# Tuning an antibody Fv against a rhodanese-related sulfurtransferase

The target was a rhodanese-related sulfurtransferase from Actinomycetota: MDSRPAIDRVLDESREGMRRTQVGELLALVDAGALVVDTRPVEQRERDGELPGALVVDRNVLEWRLDPTSPNRLDVADDPDRVVVVVCNEGYSSSLAAESLRRLGLRNATDLEGGFQAWLSVQPGSGTSRS

The starting antibody Fv, with VH and VL each numbered sequentially, was: VH: EVQLVQSGAEVKKPGESLKISCKGSGYAFINNYIGWVRQMPGKGLEWMGIISPLQNEIRYSPSFQGQVTISADKSITTAYLQWSSLKASDTAMYYCARHRFFLPLNFMDLWGQGTLVTVSS VL: DIVMTQTPLSSPVTLGQPASISCRSSQSVLHRNGYNYLSWLQQRPGQPPRLLIYEASNRASGVPDRFSGSGAGTDFTLKISRVEAEDVGVYYCMQTLEYPFTFGGGTKVEIK

Backbone model:
Amino acid sequence: MDSRPAIDRVLDESREGMRRTQVGELLALVDAGALVVDTRPVEQRERDGELPGALVVDRNVLEWRLDPTSPNRLDVADDPDRVVVVVCNEGYSSSLAAESLRRLGLRNATDLEGGFQAWLSVQPGSGTSRS
Amino acid sequence: EVQLVQSGAEVKKPGESLKISCKGSGYAFINNYIGWVRQMPGKGLEWMGIISPLQNEIRYSPSFQGQVTISADKSITTAYLQWSSLKASDTAMYYCARHRFFLPLNFMDLWGQGTLVTVSS
Amino acid sequence: DIVMTQTPLSSPVTLGQPASISCRSSQSVLHRNGYNYLSWLQQRPGQPPRLLIYEASNRASGVPDRFSGSGAGTDFTLKISRVEAEDVGVYYCMQTLEYPFTFGGGTKVEIK
Repeated sequence: MDSRPAIDRVLDESREGMRRTQVGELLALVDAGALVVDTRPVEQRERDGELPGALVVDRNVLEWRLDPTSPNRLDVADDPDRVVVVVCNEGYSSSLAAESLRRLGLRNATDLEGGFQAWLSVQPGSGTSRS
Repeated sequence: EVQLVQSGAEVKKPGESLKISCKGSGYAFINNYIGWVRQMPGKGLEWMGIISPLQNEIRYSPSFQGQVTISADKSITTAYLQWSSLKASDTAMYYCARHRFFLPLNFMDLWGQGTLVTVSS
Repeated sequence: DIVMTQTPLSSPVTLGQPASISCRSSQSVLHRNGYNYLSWLQQRPGQPPRLLIYEASNRASGVPDRFSGSGAGTDFTLKISRVEAEDVGVYYCMQTLEYPFTFGGGTKVEIK
């Protein structure tokens, strides 16, 4: 019997066959046309700052906004082959979200390993959160 | 080639409408901002505003808010600057520029050749 | 709005001699990420502006190493170590820290 929480096994399964994006790769992917999608709630974005240039999409509607066949899709969600990098705070829920998007046929959907906090940690003058 | 190509010079009369264009090529258009800059004859540069094609996000300089409309059509990688009613004081050179705005990068590195707009009665 | 003030207004320079242009901002252009969002642009006669320096001190691609930028916060300098005939034109600083983005008034570099 695996003694780990079930969510940890689900995360491992979601990441199978997924090449997670490292922070150091992010700029090159953006330059190549990837969509960086920030799913952090407004409270986290106000507290910790924005991820500039990212498309802000609420996790609860993410699939409908990025599905190219949905009548509720965003205008930029028009190419099922485009690389999509989902960002949450620490790189957990984003793995589930990326797998959900892959199941829609967005075969190049992935997430940012370590999430927003990993990106923040490599910024010049980055500080820890201001409580 | 990575470039911004603007529409040609315009000669107009006061009260007429005008829409000038800026076509980007050779780079990921949706991931870069396009800024517009005015230069009146013999004068310096004035920032007019900026658009992100990704979310159709627009910011205007207060001096130009309500005076012009900035827009983009990402399907043809083109940004626009538009007047509904030109004034003689709109006579100027207008530049578009790509603004790389993915922190820490934040600068205008690629400039169009300019569009001269002359408004005279 | 952040006001950008350039000095001098005009800088006549003998070929091969250095030129120095100052830009001061009414408030700091230092972002909390440690970068100063100050650019220097060159506009040769009859041409569009061209990026020379970004983030206070980084040369843009294709810009000769005789151009250098320095400074932080509110006080910035563009230096041309040895002015060449092709350097004639107007130089602008620009801040991109906060909206509206603003330019300095320009400094004309000319050969005397």

All structures and binding outcomes described here were computed by prediction, and none was measured.

## CDR-H2 and CDR-L1

The first variant, VH P53L, ranked far worse than the starting design, which remained the baseline. The proline, in CDR-H2, had only grazed target V76, yet with leucine there the Fv could not be placed confidently on the target. So slight a contact did not explain so large a drop.

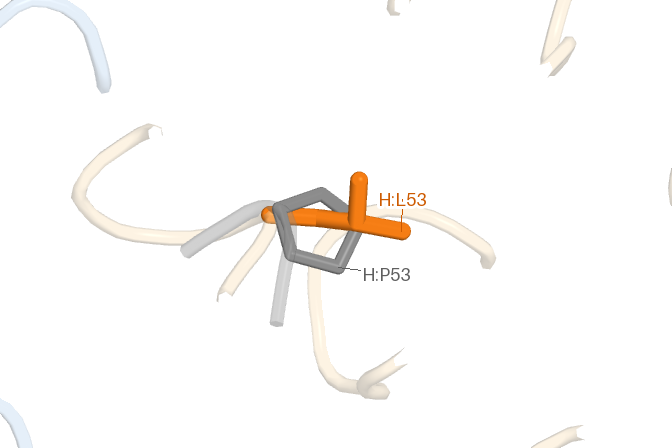
VH P53L, with the old side chain in gray and the new one in orange; target residues are blue in the close-ups, but none is near enough to appear here. In every panel, a dashed line is a polar contact in that particular model; the description keeps to bonds found in a majority of the models.

VH Q55L + VL R32W was a much poorer predicted binder. VH Q55 had rested against target L55, while VL R32 in CDR-L1 had hydrogen-bonded to the backbone of target D48. With both polar side chains replaced by hydrophobic ones, no reliable complex emerged. Either substitution could have been responsible.

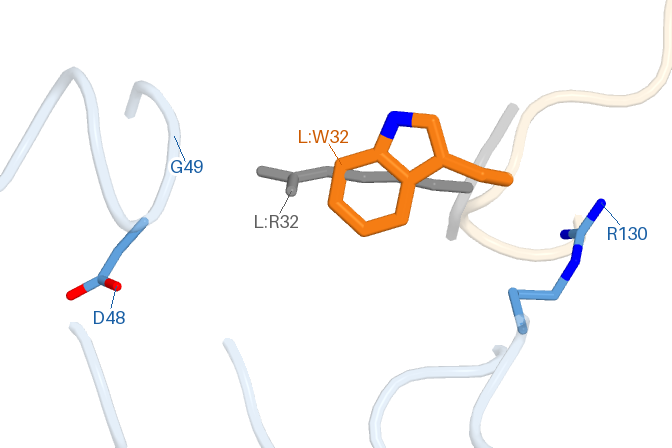
VL R32W beside target D48, G49 and R130.

## CDR-H3 and the loop around target P52

VH L103G + VL F101H ranked better and became the baseline. In CDR-H3, VH L103 had leaned on target P52, whereas the glycine made a backbone-to-backbone hydrogen bond with that residue. Its neighbors gained contacts too: VH F101 with target G53, and VH F102 with target V36 and G53. Removing the side chain may have let the two loops settle closer together.

VL position 101, in CDR-L3, had no consistent target contact as either phenylalanine or histidine. The contacts pointed toward the glycine, but neither substitution was tested alone.

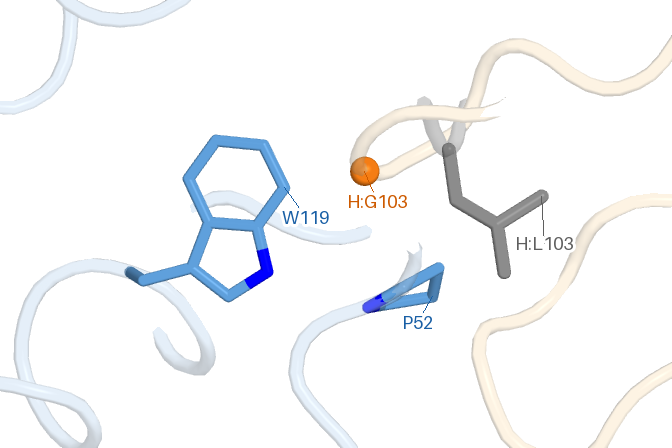
VH L103G with target P52 and W119.

VH F102L was predicted to be strongly deleterious. The phenylalanine had occupied a largely nonpolar patch formed by target L26, V30, V36 and G53, and the leucine variant had no convincing binding mode. Because leucine is also hydrophobic, the patch probably called for the reach and broad face of an aromatic ring as well.

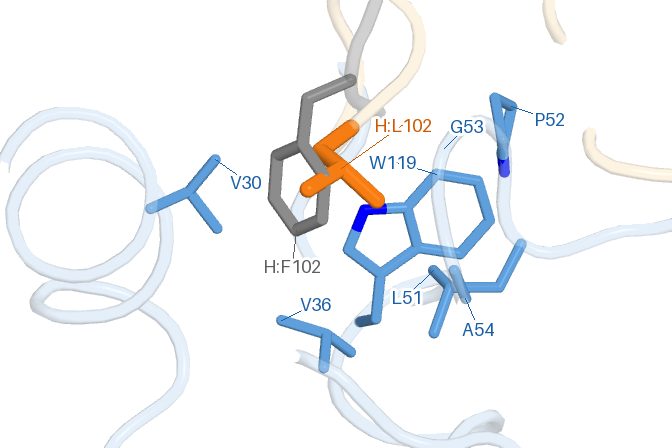
VH F102L among target V30, V36, L51, P52, G53, A54 and W119.

## CDR-L1, CDR-H3 and two target prolines

VL Y35W was predicted to be neutral and was not carried forward. Tryptophan lay against target P124 just as tyrosine had, consistent with the tendency of aromatic rings to pack on proline. A backbone hydrogen bond between VL N33 and target G125 disappeared, with no evident net cost.

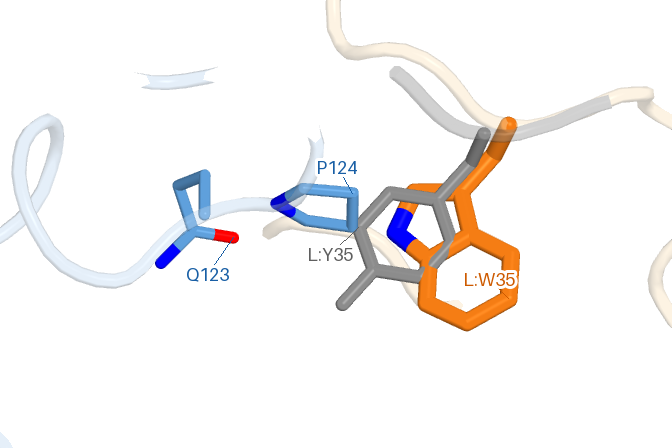
VL Y35W next to target Q123 and P124.

VH G103E + VL G34E was heavily disfavored by the calculation. VH E103 lost the backbone hydrogen bond and only brushed target L27 and P52. VL G34 had been in marginal contact with target P124 and G125, and its replacement found no lasting partner.

The rest of CDR-H3 changed too. VH F102 traded target L26 for P52 and A54, VH F101 left target P52, and VH L105 left target L27. A charged side chain beside this nonpolar surface may have displaced the loop, although the two glutamates could not be judged separately.

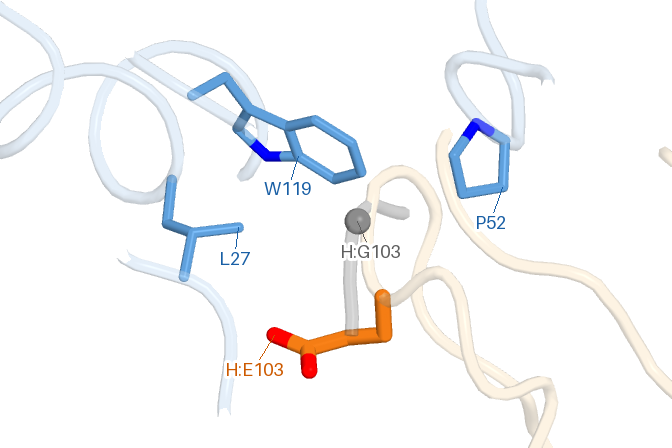
VH G103E with target L27, P52 and W119.

## CDR-H3 and the helix around target V30

VH F102D ranked far below the baseline. The ring that had covered target L26, V30, V36 and G53 became a short, charged side chain, and the prediction no longer settled on a bound structure. As with leucine, losing the ring was a likely cause, here compounded by the cost of taking a carboxylate out of water.

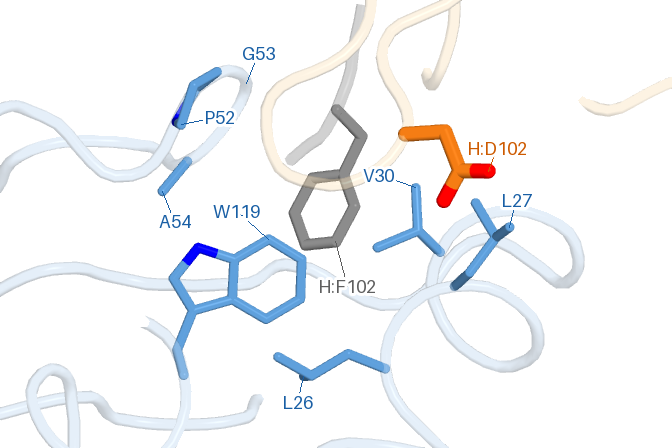
VH F102D, laid onto the earlier design's pose, with target L26, L27, V30, P52, G53, A54 and W119.

VH R100N made the Fv a far poorer predicted binder. The arginine had formed a salt bridge with target D31, on the helix bordering the nonpolar patch. Asparagine has neither the charge nor the length to reproduce that pairing, and the variant could not be docked with confidence. This suggested that the salt bridge helped anchor CDR-H3.

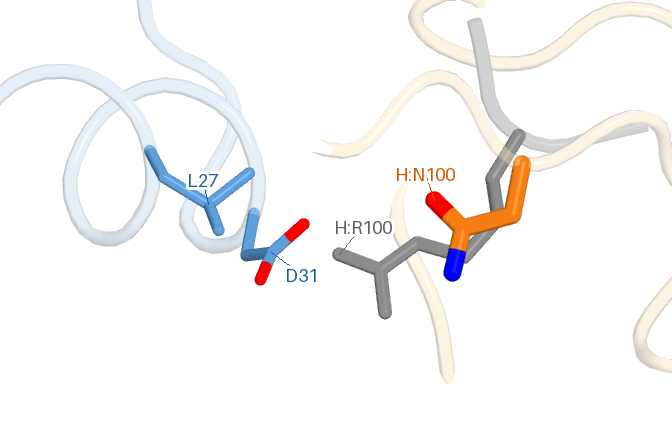
VH R100N, superimposed on the earlier design's pose, with target L27 and D31.

VH F102Y + VH G103F ranked worse than the baseline. The tyrosine kept target V30 but exchanged target L26, V36 and G53 for L27 and D31, hydrogen-bonding to the latter. VH F103 lay against target W119 and Q123 and lacked the glycine's backbone bond to target P52. VH F101 lost target P52 and G53, and VL N33 lost its bond to target G125.

CDR-H3 thus appeared to have moved off the target's P52 loop. The new contacts, including a salt bridge from framework residue VH K74 to target D75, did not compensate.

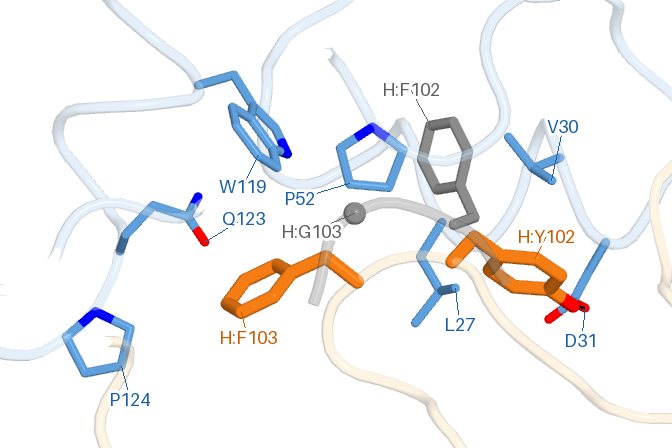
VH F102Y + VH G103F with target L27, V30, D31, P52, W119, Q123 and P124.

VH F102Y + VH G103V was predicted to be severely deleterious. This time the tyrosine stayed nearer the phenylalanine's site, touching target L27, V30, V36, P52 and G53, though not L26. The valine met target P52 and W119 without making the backbone hydrogen bond, and VH F101 again lost target P52.

The two tyrosine variants differed only at VH position 103, where valine fared worse than the larger phenylalanine. Size alone was therefore not the explanation, and valine's branching close to the backbone may have mattered.

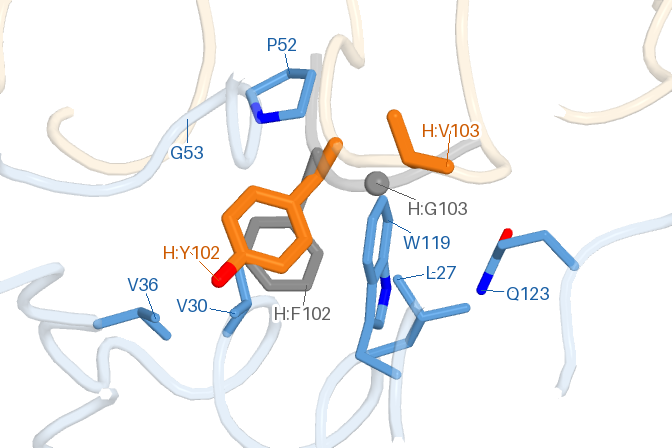
VH F102Y + VH G103V with target L27, V30, V36, P52, G53, W119 and Q123.

## CDR-H3 near target W119 and Q123

VH P104N was favored by the calculation and joined the baseline. The proline had made only glancing contact with target W119 and Q123, while the asparagine hydrogen-bonded to Q123. A polar partner for that glutamine, a less constrained CDR-H3 backbone, or both could have accounted for the gain. The bond from VL N33 to target G125 was lost, again suggesting that it was dispensable.

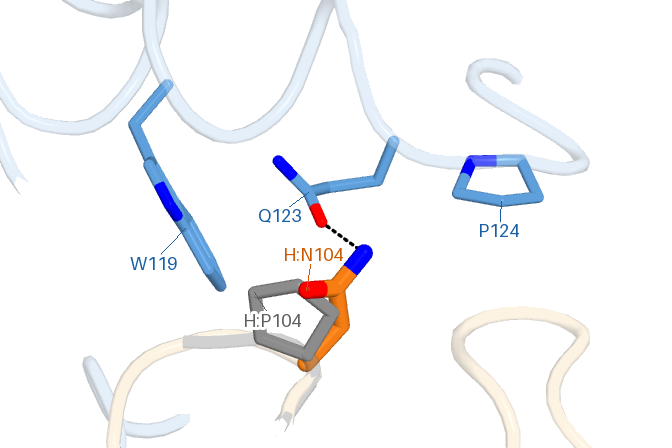
VH P104N near target W119, Q123 and P124.

## CDR-H1 together with CDR-H3

VH N31L + VH F101I ranked far worse than the new baseline. In CDR-H1, VH N31 had touched target V30 and hydrogen-bonded to the backbone of target V30 and A34, which a leucine side chain cannot do. Isoleucine, meanwhile, replaced the ring that had covered target P52 and G53. No dependable pose remained, and either loss could have contributed.

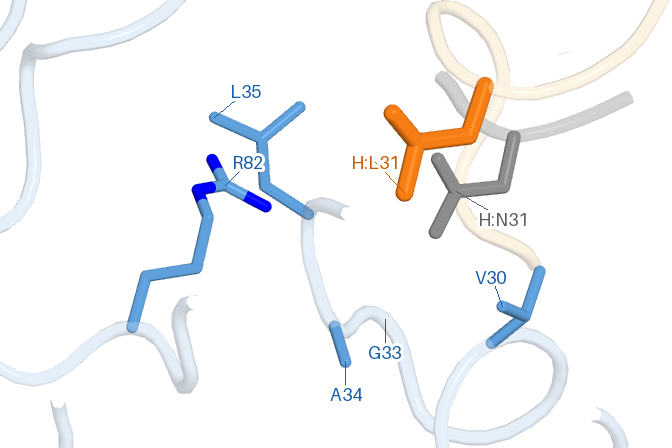
VH N31L with target V30, G33, A34, L35 and R82.

VH N31M + VH G103M was a much poorer predicted binder. VH M31 packed against target V30, G33, A34 and L35 but gave up the asparagine's hydrogen bonds. VH M103 kept the backbone bond to target P52 and added target L26 and W119, while VH F102 gained target L27.

Extra packing was evidently not enough, even with the P52 bond intact. The missing asparagine was a plausible cause in both VH N31 variants, although each also carried a CDR-H3 substitution.

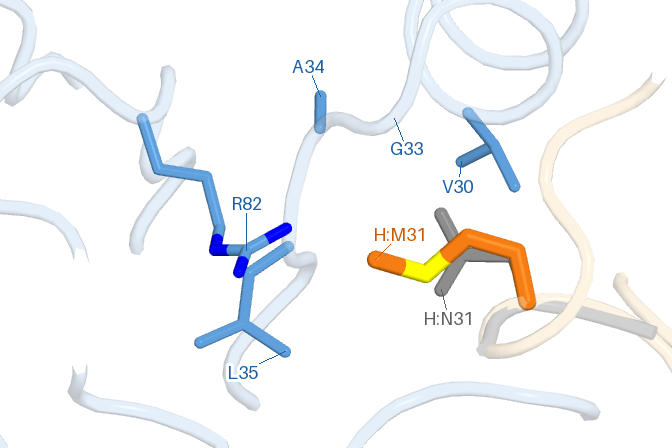
VH N31M with target V30, G33, A34, L35 and R82.

VH I34F + VH L105T was strongly disfavored. VH L105 had made a hydrophobic contact with target L27, VH I34 had no regular contact with the target, and the variant's placement was uncertain. The smaller, more polar threonine may have suited target L27 poorly, or the bulky phenylalanine may have disturbed the support for CDR-H1.

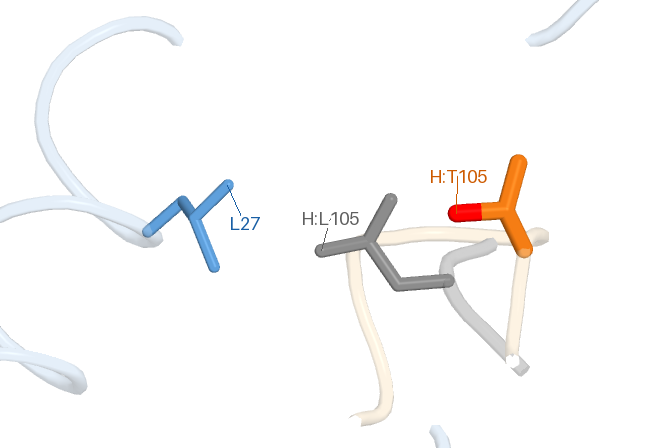
VH L105T, laid onto the earlier design's pose, with target L27.

## CDR-H2 and target V76

VH P53L, tried on the current baseline, was predicted to be beneficial and was kept. Like the proline, the leucine only skimmed target V76. The changes were around it: VH I30 gained contact with target V76 as VH L54 lost it, and VH N31 picked up target G33.

The same substitution had ranked far worse in the starting design, so its effect depended on the substitutions adopted in between. It may have acted indirectly, by adjusting how CDR-H1 and CDR-H2 sat on the target.

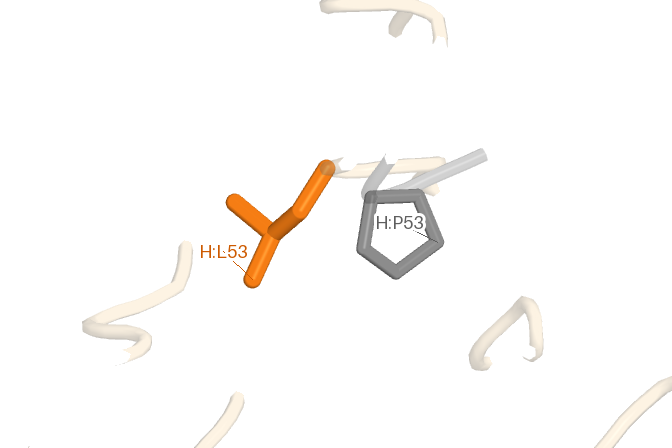
VH P53L, with no target residue close enough to be drawn.

## The whole interface

The best design carried VH P53L + VH L103G + VH P104N + VL F101H. It ranked far better than the start, and its interface was predicted with confidence.

Its sequence was: VH: EVQLVQSGAEVKKPGESLKISCKGSGYAFINNYIGWVRQMPGKGLEWMGIISLLQNEIRYSPSFQGQVTISADKSITTAYLQWSSLKASDTAMYYCARHRFFGNLNFMDLWGQGTLVTVSS VL: DIVMTQTPLSSPVTLGQPASISCRSSQSVLHRNGYNYLSWLQQRPGQPPRLLIYEASNRASGVPDRFSGSGAGTDFTLKISRVEAEDVGVYYCMQTLEYPHTFGGGTKVEIK

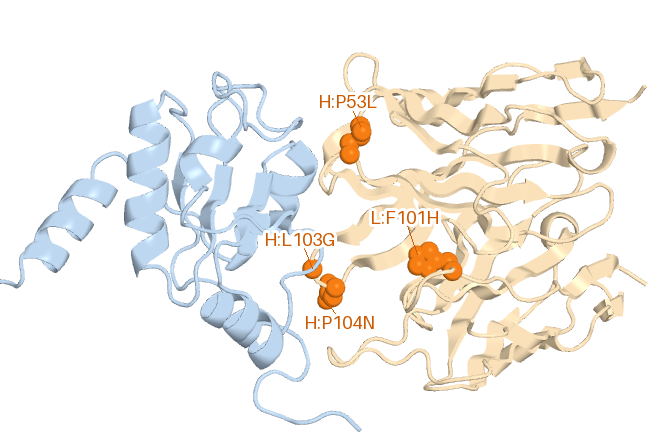
The final complex, with the target in pale blue, the binder in pale orange and the side chains that differ from the start as orange spheres.

The predictions favored an interface built around CDR-H3. The clearest preferences, each isolated by single substitutions, were phenylalanine at VH 102 for the patch around target V30 and V36, and arginine at VH 100 for target D31. Asparagine was preferred to proline at VH 104, although its bond to target Q123 was not among the final contacts. Tyrosine and tryptophan served about equally at VL 35, against target P124, and leucine at VH 53 helped only after the other retained substitutions were in place.

Paired substitutions gave more tentative support to glycine at VH 103, bonded to the backbone of target P52, and to asparagine at VH 31, bonded to the backbone of target V30 and A34. The same held for an aromatic ring at VH 101, over target P52 and G53, and for leucine at VH 105, against target L27.

The calculation disfavored variants that removed the VH F102 ring or the VH R100 charge, put a side chain back at VH 103, or traded hydrogen-bonding residues such as VH N31 for hydrophobic bulk.